# Side-chain edits at the interface between a minibinder and a TrmB family regulator

The target is a TrmB family transcriptional regulator from Nitrososphaerota, and the sequence used here may represent a single domain. Its binding site combines helices and neighbouring loops, with nonpolar side chains lying among charged and polar ones.

Target sequence: MRPEVRRCLISEVCLTPEQADVYLLVNVEGRMDAAGMAARLGITSEDARRLADSLVNLGGFIEYDQTRYEAMHPRFTAVNMYRRACERRGVPFGRNKDVDNIGVELERPYEDARTNMASRGSR

Starting minibinder, 75 residues: MNREIIEEVELMIEKVEPGAIPKSILKSALISILTMTEEEAEEFLEYFREGVDEPYFTQEDVDELERLWRKKKAQ

In silico complex, binder last:
Amino acid sequence: MRPEVRRCLISEVCLTPEQADVYLLVNVEGRMDAAGMAARLGITSEDARRLADSLVNLGGFIEYDQTRYEAMHPRFTAVNMYRRACERRGVPFGRNKDVDNIGVELERPYEDARTNMASRGSR
Amino acid sequence: MNREIIEEVELMIEKVEPGAIPKSILKSALISILTMTEEEAEEFLEYFREGVDEPYFTQEDVDELERLWRKKKAQ
Repeated sequence: MRPEVRRCLISEVCLTPEQADVYLLVNVEGRMDAAGMAARLGITSEDARRLADSLVNLGGFIEYDQTRYEAMHPRFTAVNMYRRACERRGVPFGRNKDVDNIGVELERPYEDARTNMASRGSR
Repeated sequence: MNREIIEEVELMIEKVEPGAIPKSILKSALISILTMTEEEAEEFLEYFREGVDEPYFTQEDVDELERLWRKKKAQ
């Protein structure tokens, strides 16, 4: 659906392909537990939990409750994960339009998912 | 993230005057920045102050996010 966004998550934000897929899924579809991620991606619940935990550590997700993860707004999380990648790589944290574009491309589906499903039920 | 912290953020956001950015998005931004060290948060905010996407995130939005962040950290 957004192959250039996925590519930039891998090349610029330095996510693994698996991390990028989990990040995109939860951004686009809303807060989710590991079993839900596993079902949608065709992976084990154990792998889904490991990947989601890694995204919490990178600043892409939060632990919403004991079982569910939530993606924070991609305009912020993509930049923060990129900043941390720059730090790990020893390169300056400078303006990156490809990283900015990740958030721009994802904001509408991110907002739609929360308006249509989780936001009505959870406020 | 601790549910108690999320609930405290919701109360803070409830009192904010509506801006260019919806309150639900402001809540998400504040929760995100609260997961950072102070140094990380300052670099992050500066990135957005220099951003080219100002119609979506105005300088006033970034100022409000910084104000809320500093208010919460002062507790």

On the target, a helical stretch presents Arg75, Phe76, Val79, Asn80 and Arg83, with Asp100 and Glu107 also in helical positions. Loops contribute Ile62, Tyr64, Met72, His73, Phe93 and Arg95. The starting binder meets this surface mainly through its second and third helices and the loops that follow them.

Every structure and outcome described here reflects how a structure prediction model sees the interface, and none comes from an experiment. Each variant is made from the best design so far, called the incumbent, and is compared with it.

## Tyr56Glu

Tyr56Glu, in the loop after the binder's third helix, leaves predicted binding about the same. The tyrosine rests against target Arg75 and Glu107, whereas the glutamate finds no steady partner. Elsewhere, binder Thr35 gains a hydrogen bond to target Arg84. The ring's contacts appear dispensable, or their loss is offset, and the starting design remains the incumbent.

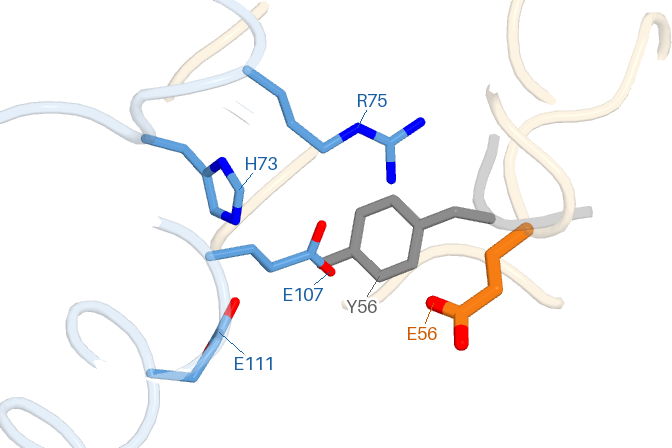
Tyr56Glu beside target His73, Arg75, Glu107 and Glu111, with the old side chain in gray, the new one in orange and target residues in blue. Each close-up shows one of several predicted models, with close polar atoms joined by dashes; the text counts only contacts that most of the models share.

## Ile6Val

In the first helix, Ile6Val makes no appreciable difference to predicted binding. Isoleucine only grazes target Ile62, and valine, one carbon smaller, has no lasting contact. There was probably little to lose, and the edit is not kept.

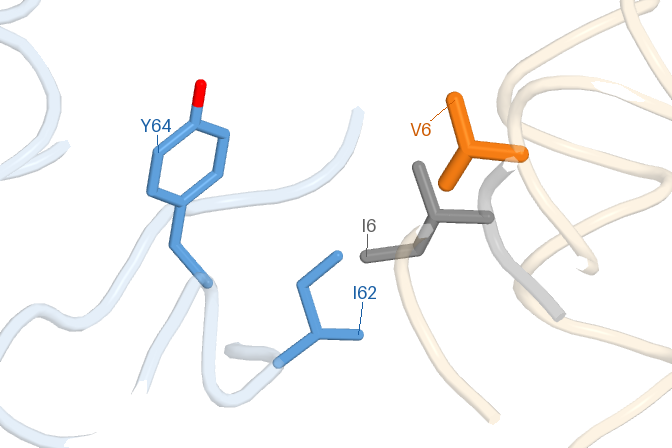
Ile6Val with target Ile62 and Tyr64.

## Tyr56Val

Predicted binding is also essentially unchanged by Tyr56Val. Valine gives up the tyrosine's contact with target Glu107, but still lies against Arg75 and forms a hydrogen bond to it through the binder backbone. Such a bond needs no particular side chain, which may contribute to the tolerance of this loop position. The incumbent retains Tyr56.

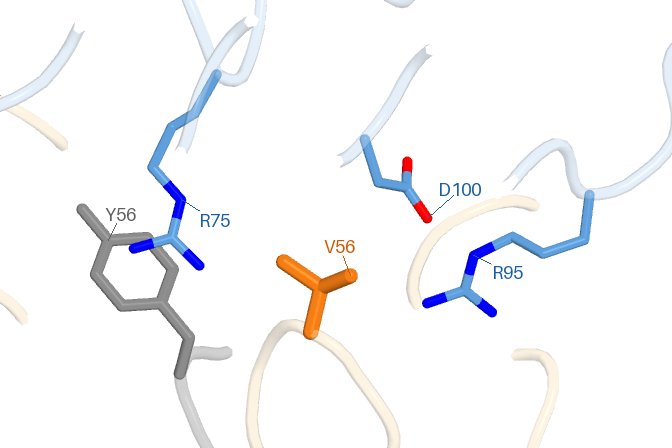
Tyr56Val near target Arg75, Arg95 and Asp100, with the old binder laid onto the new pose.

## Ala29Gly

Ala29Gly, in the second helix, is predicted to strengthen binding greatly. Alanine presses its methyl group against target Phe76, while glycine only brushes the ring. New contacts appear elsewhere: binder Leu65, in the fourth helix, reaches Phe76, and binder Met36 settles against target Arg83.

Glycine usually costs a helix some stability. A plausible reading is that removing the methyl group more than repays this cost by letting the target's ring sit deeper among the binder's helices. This variant becomes the incumbent.

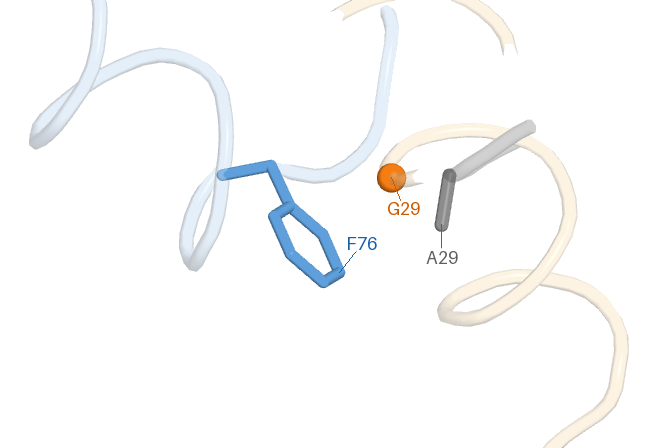
Ala29Gly beside target Phe76.

## Leu65His

A large predicted loss follows from Leu65His. Leucine provides a nonpolar surface for target Phe76, but with histidine the binder cannot be placed reliably, so no new contacts can be described. The more polar imidazole ring may be poorly suited to the surroundings of Phe76, or may disturb the binder's own packing. Leu65 stays.

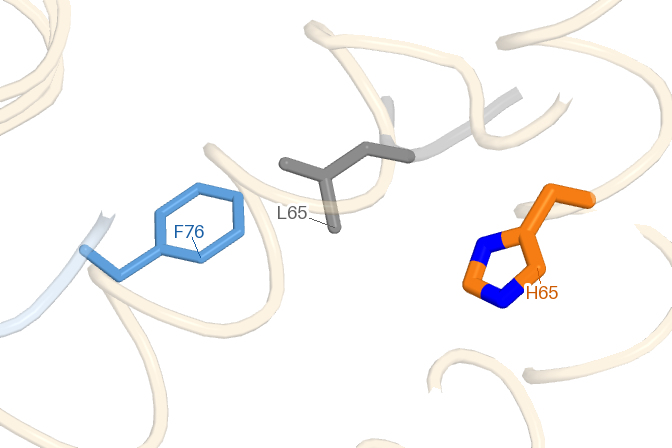
Leu65His and target Phe76, with the variant laid onto the earlier design's pose.

## Tyr47Glu

Tyr47Glu, in the third helix, is predicted to weaken binding severely. The tyrosine fits against target Val79, Phe93, Gly94, Arg95 and Asp100, and hydrogen-bonds to Asp100 and the backbone of Asn96. Glutamate touches only Arg83 and Phe93.

The pose also shifts. Binder Asn2 and Arg3 pick up contacts with target Glu63 and Tyr64, while target Arg83 loses its packing with binder Met36 and its salt bridge with binder Glu40. A carboxylate probably cannot replace either the broad ring or its hydrogen-bond-donating hydroxyl, and the edit is discarded.

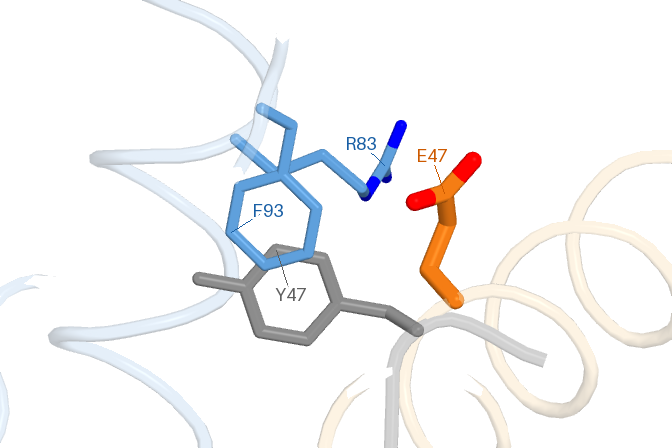
Tyr47Glu with target Arg83 and Phe93, the old binder superposed on the new pose.

## Ser32Phe

The second-helix edit Ser32Phe produces a predicted loss. Serine scarcely reaches target Phe76, whereas phenylalanine contacts Gly59, Met72, Phe76 and Thr77. At the same time, binder Met36 parts from target Arg83. Although the ring touches more of the target, it may be too bulky to let the neighbouring surfaces meet comfortably. The incumbent is unchanged.

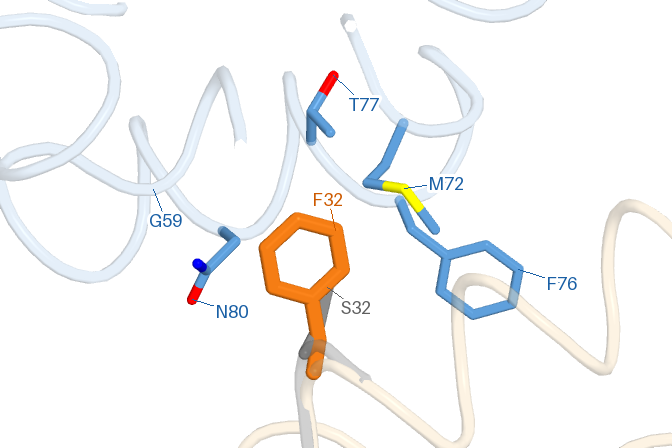
Ser32Phe among target Gly59, Met72, Phe76, Thr77 and Asn80.

## Ser32Val

At the same position, Ser32Val yields a predicted gain. In place of serine's glancing contact with target Phe76, valine nestles against Met72, Phe76 and Asn80. Binder Arg3 also gains packing and a backbone-to-backbone hydrogen bond with target Tyr64, although it comes near the like-charged target Arg68.

The comparison with phenylalanine suggests a space of limited size, which a compact nonpolar side chain fills without crowding. Val32 is carried forward with Gly29.

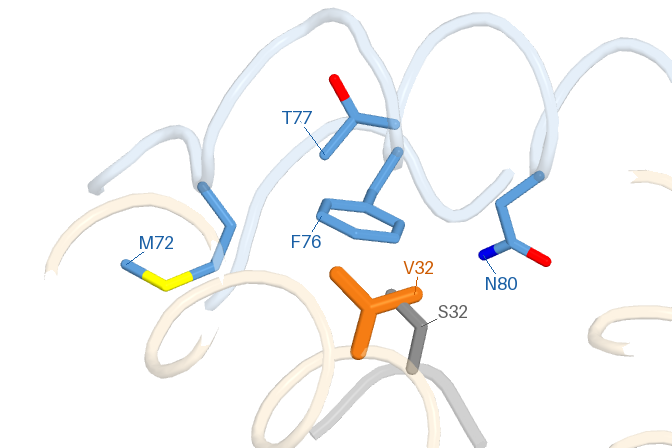
Ser32Val among target Met72, Phe76, Thr77 and Asn80.

## Leu65Phe

Leu65Phe is predicted to weaken binding. Both side chains lie against target Phe76, and binder Ser28 even gains a contact with that ring, so the contacts do not explain the result. Shape may matter here as well as hydrophobicity, since a rigid, flat ring fills space differently from leucine. The variant is set aside.

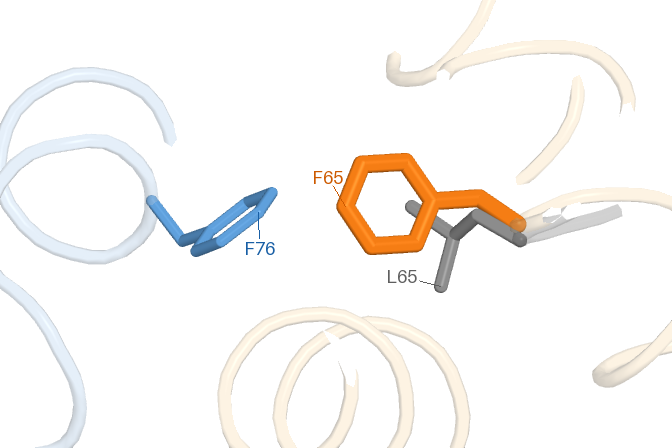
Leu65Phe next to target Phe76.

## Phe48Glu

With Phe48Glu, in the third helix, the predicted loss is large. Phenylalanine covers target Phe76 and Val79, and glutamate exchanges this packing for a salt bridge with Arg75. Nearby contacts rearrange, with binder Met36 moving from target Arg83 to Asn80 and binder Phe44 losing Asn80. The salt bridge apparently does not compensate for replacing a large hydrophobic group with a charge beside a nonpolar patch. Phe48 is retained.

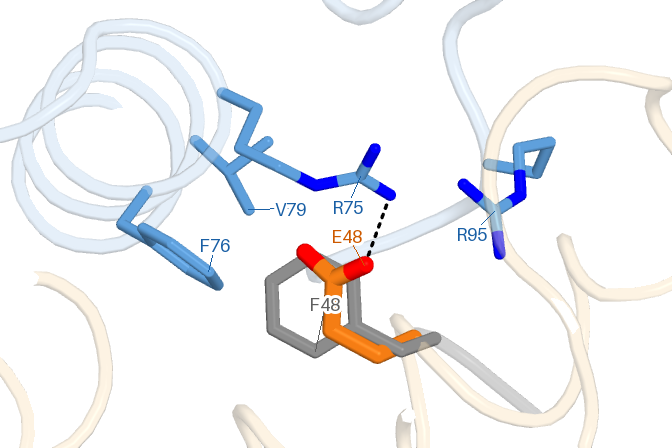
Phe48Glu with target Arg75, Phe76, Val79 and Arg95.

## Tyr47Glu in the Val32 background

Made again on the incumbent that now carries Val32, Tyr47Glu brings a large predicted loss. The tyrosine's packing, which here extends to target Tyr82, disappears along with its hydrogen bonds to Asn96 and Asp100. Glutamate instead forms a salt bridge with target Arg83, close to the negatively charged Glu87. The agreement between the two backgrounds supports a specific role for the tyrosine, which stays in place.

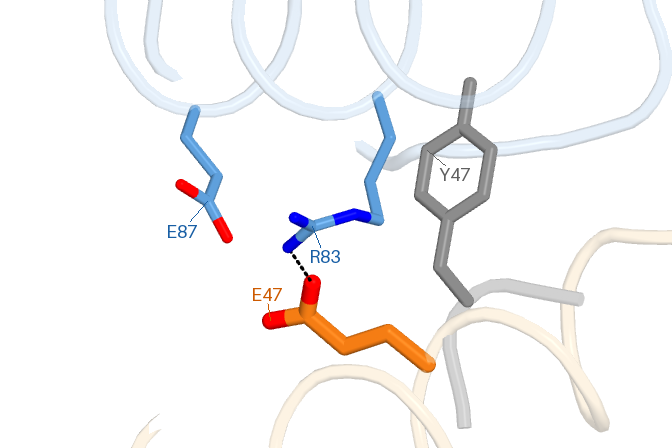
Tyr47Glu near target Arg83 and Glu87, with the old binder laid onto the new pose.

## Phe48Trp

Phe48Trp is roughly neutral for predicted binding. Tryptophan keeps the contact with target Val79 and leans on Arg75 in place of Phe76. Binder Asn2 also reaches target Ile62, and the backbone of binder Tyr47 gains a hydrogen bond to target Arg95. A large aromatic surface seems to matter more here than its exact partners. The incumbent keeps phenylalanine.

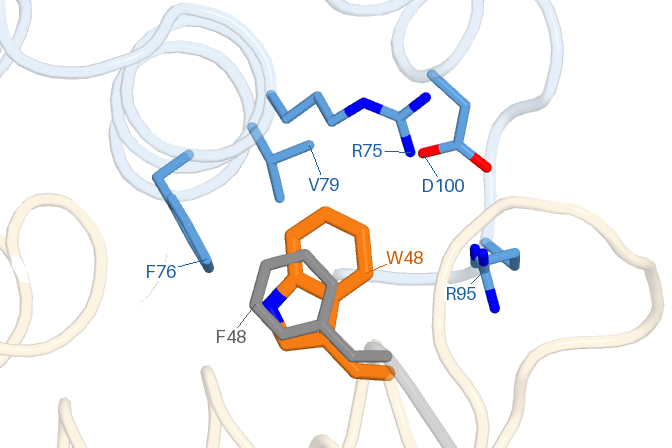
Phe48Trp among target Arg75, Phe76, Val79, Arg95 and Asp100.

## Leu65Glu

Leu65Glu is predicted to weaken binding sharply. Leucine's contact with target Phe76 is lost, and glutamate makes no stable contact of its own. Binder Met12 now meets Phe76, binder Arg3 leaves target Tyr64, and binder Glu17 approaches the like charges of target Glu107 and Glu111. As with histidine, a polar group at this packing position probably disrupts the arrangement around the ring. The edit is dropped.

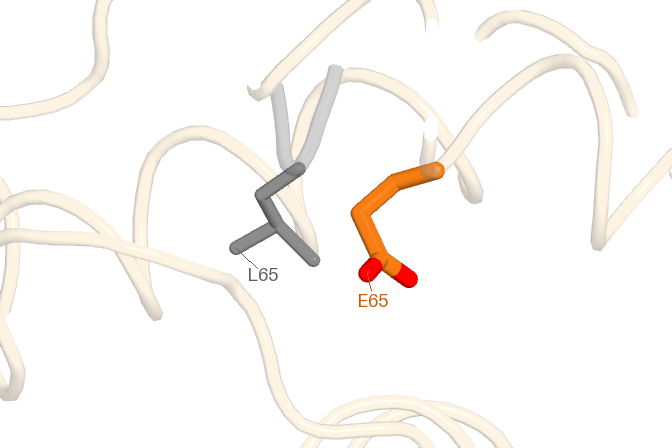
Leu65Glu with the old binder laid onto the new pose and no target residue near enough to be drawn.

## Met36Gln

Met36Gln, in the loop between the second and third helices, gives a large predicted loss. Methionine lies along target Arg83, whereas glutamine hydrogen-bonds to both Asn80 and Arg83. Some packing is gained elsewhere, but binder Tyr47 loses target Tyr82 and Gly94, and the backbone of binder Tyr56 loses its bond to target Arg75.

Arginine has a nonpolar stem that methionine can cover. The new hydrogen bonds may be worth less than this packing because they largely replace bonds to water. Met36 is kept.

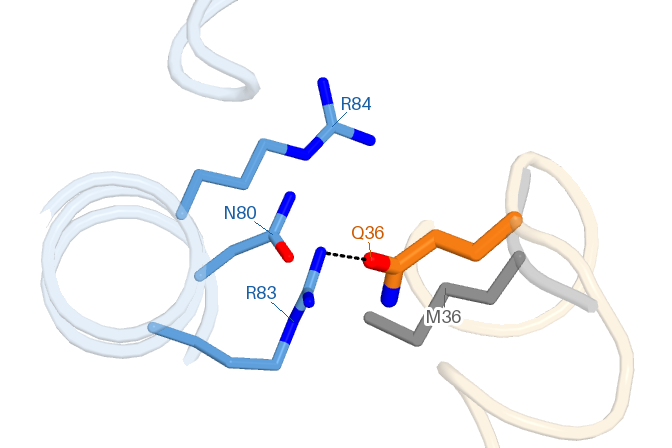
Met36Gln beside target Asn80, Arg83 and Arg84.

## Ile6Val in the Ala29Gly + Ser32Val background

On the present incumbent, Ile6Val causes little change in predicted binding. Isoleucine now contacts both target Ile62 and Tyr64, and valine keeps only Tyr64. This part of the first helix appears to contribute little even when it reaches the target, and the edit is not adopted.

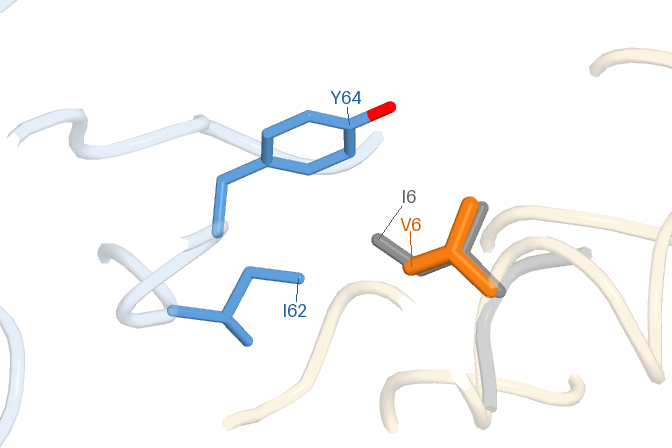
Ile6Val alongside target Ile62 and Tyr64.

## Tyr56His

Tyr56His leaves predicted binding at about the incumbent's level. In this background, tyrosine both packs and hydrogen-bonds with target Arg75 and Asp100, while histidine merely skims Arg75. Binder Pro55 gains a contact with target Val104, but the contacts alone do not explain why so much can be given up. Tyr56 remains, although every replacement tried has been tolerated.

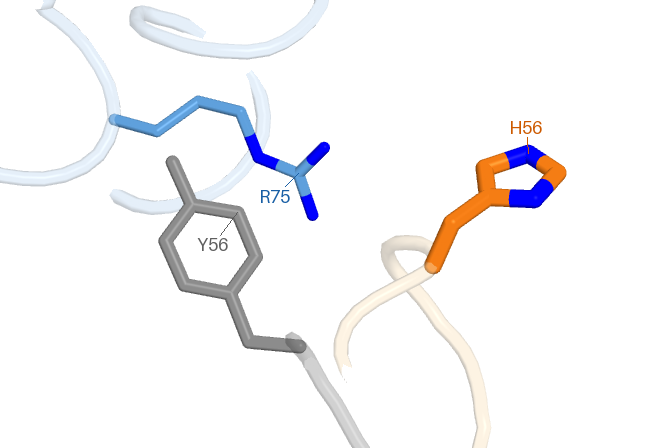
Tyr56His and target Arg75, with the old binder superposed on the new pose.

## Ile25Met

Ile25Met, in the second helix, is predicted to strengthen binding. Methionine has the same partners as isoleucine, target His73 and Phe76. Binder Ser28 gains a contact with Phe76, while binder Arg3 loses its backbone bond to target Tyr64 and moves away from target Arg68. Binder Ile6 also leaves Tyr64.

The unchanged partners offer no direct explanation, but the flexible, unbranched methionine may let the helix seat more closely around Phe76. The variant becomes the incumbent.

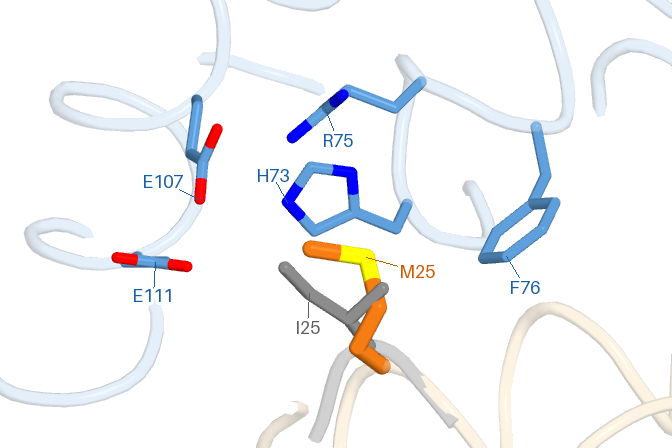
Ile25Met with target His73, Arg75, Phe76, Glu107 and Glu111.

## Phe48Gln

Phe48Gln results in a predicted loss. Where phenylalanine packs against target Phe76 and Val79, glutamine makes only faint contact with these residues and Arg95. Binder Met36 shifts from target Arg83 to Asn80, and binder Tyr47 loses target Tyr82. Together with the glutamate and tryptophan variants, this suggests that position 48 needs a broad hydrophobic side chain. The edit is not carried forward.

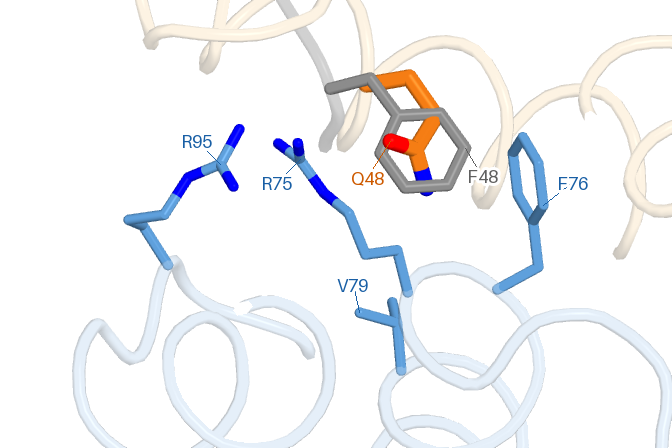
Phe48Gln near target Arg75, Phe76, Val79 and Arg95.

## Ile25Met + Ala29Gly + Ser32Val

The best design overall is Ile25Met + Ala29Gly + Ser32Val, with all three edits in the second helix. It shows a large predicted gain over the starting binder, and its interface is modelled with confidence.

Final sequence: MNREIIEEVELMIEKVEPGAIPKSMLKSGLIVILTMTEEEAEEFLEYFREGVDEPYFTQEDVDELERLWRKKKAQ

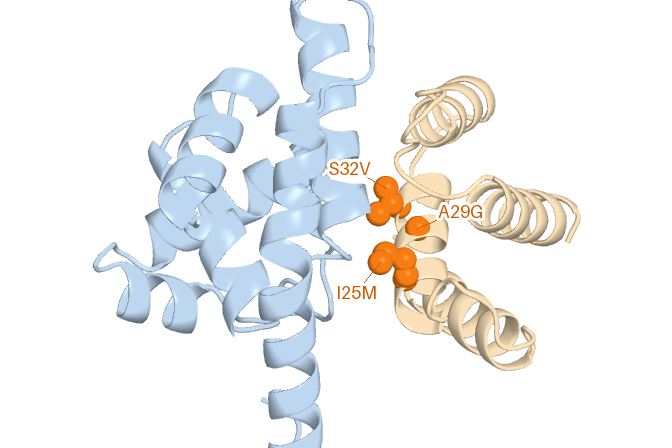
The whole final complex, with the target in pale blue, the binder in pale orange and the side chains that differ from the start as orange spheres.

## What the target wants from a binder

The predictions favor a close-fitting nonpolar enclosure for target Phe76. On the binder, this means flexible methionine at position 25, glycine apparently leaving room at 29, compact valine at 32 and leucine at 65. An aromatic residue at 48, either phenylalanine or tryptophan, covers the adjacent target Val79. Binder Phe44 and Phe57 also line this region, although no variant tests them.

Beyond that patch, the predictions favor binder Tyr47, which packs against the target loop from Phe93 to Arg95 and hydrogen-bonds to Asn96 and Asp100, and binder Met36 against target Arg83. Binder positions 6 and 56 tolerate the replacements tried without any predicted benefit.

The predictions argue against polar or charged replacements at binder positions 36, 47, 48 and 65, even where these create a hydrogen bond or salt bridge, and against phenylalanine at 32 or 65. At this site, modelled binding benefits most from nonpolar side chains sized to the space around the target's ring.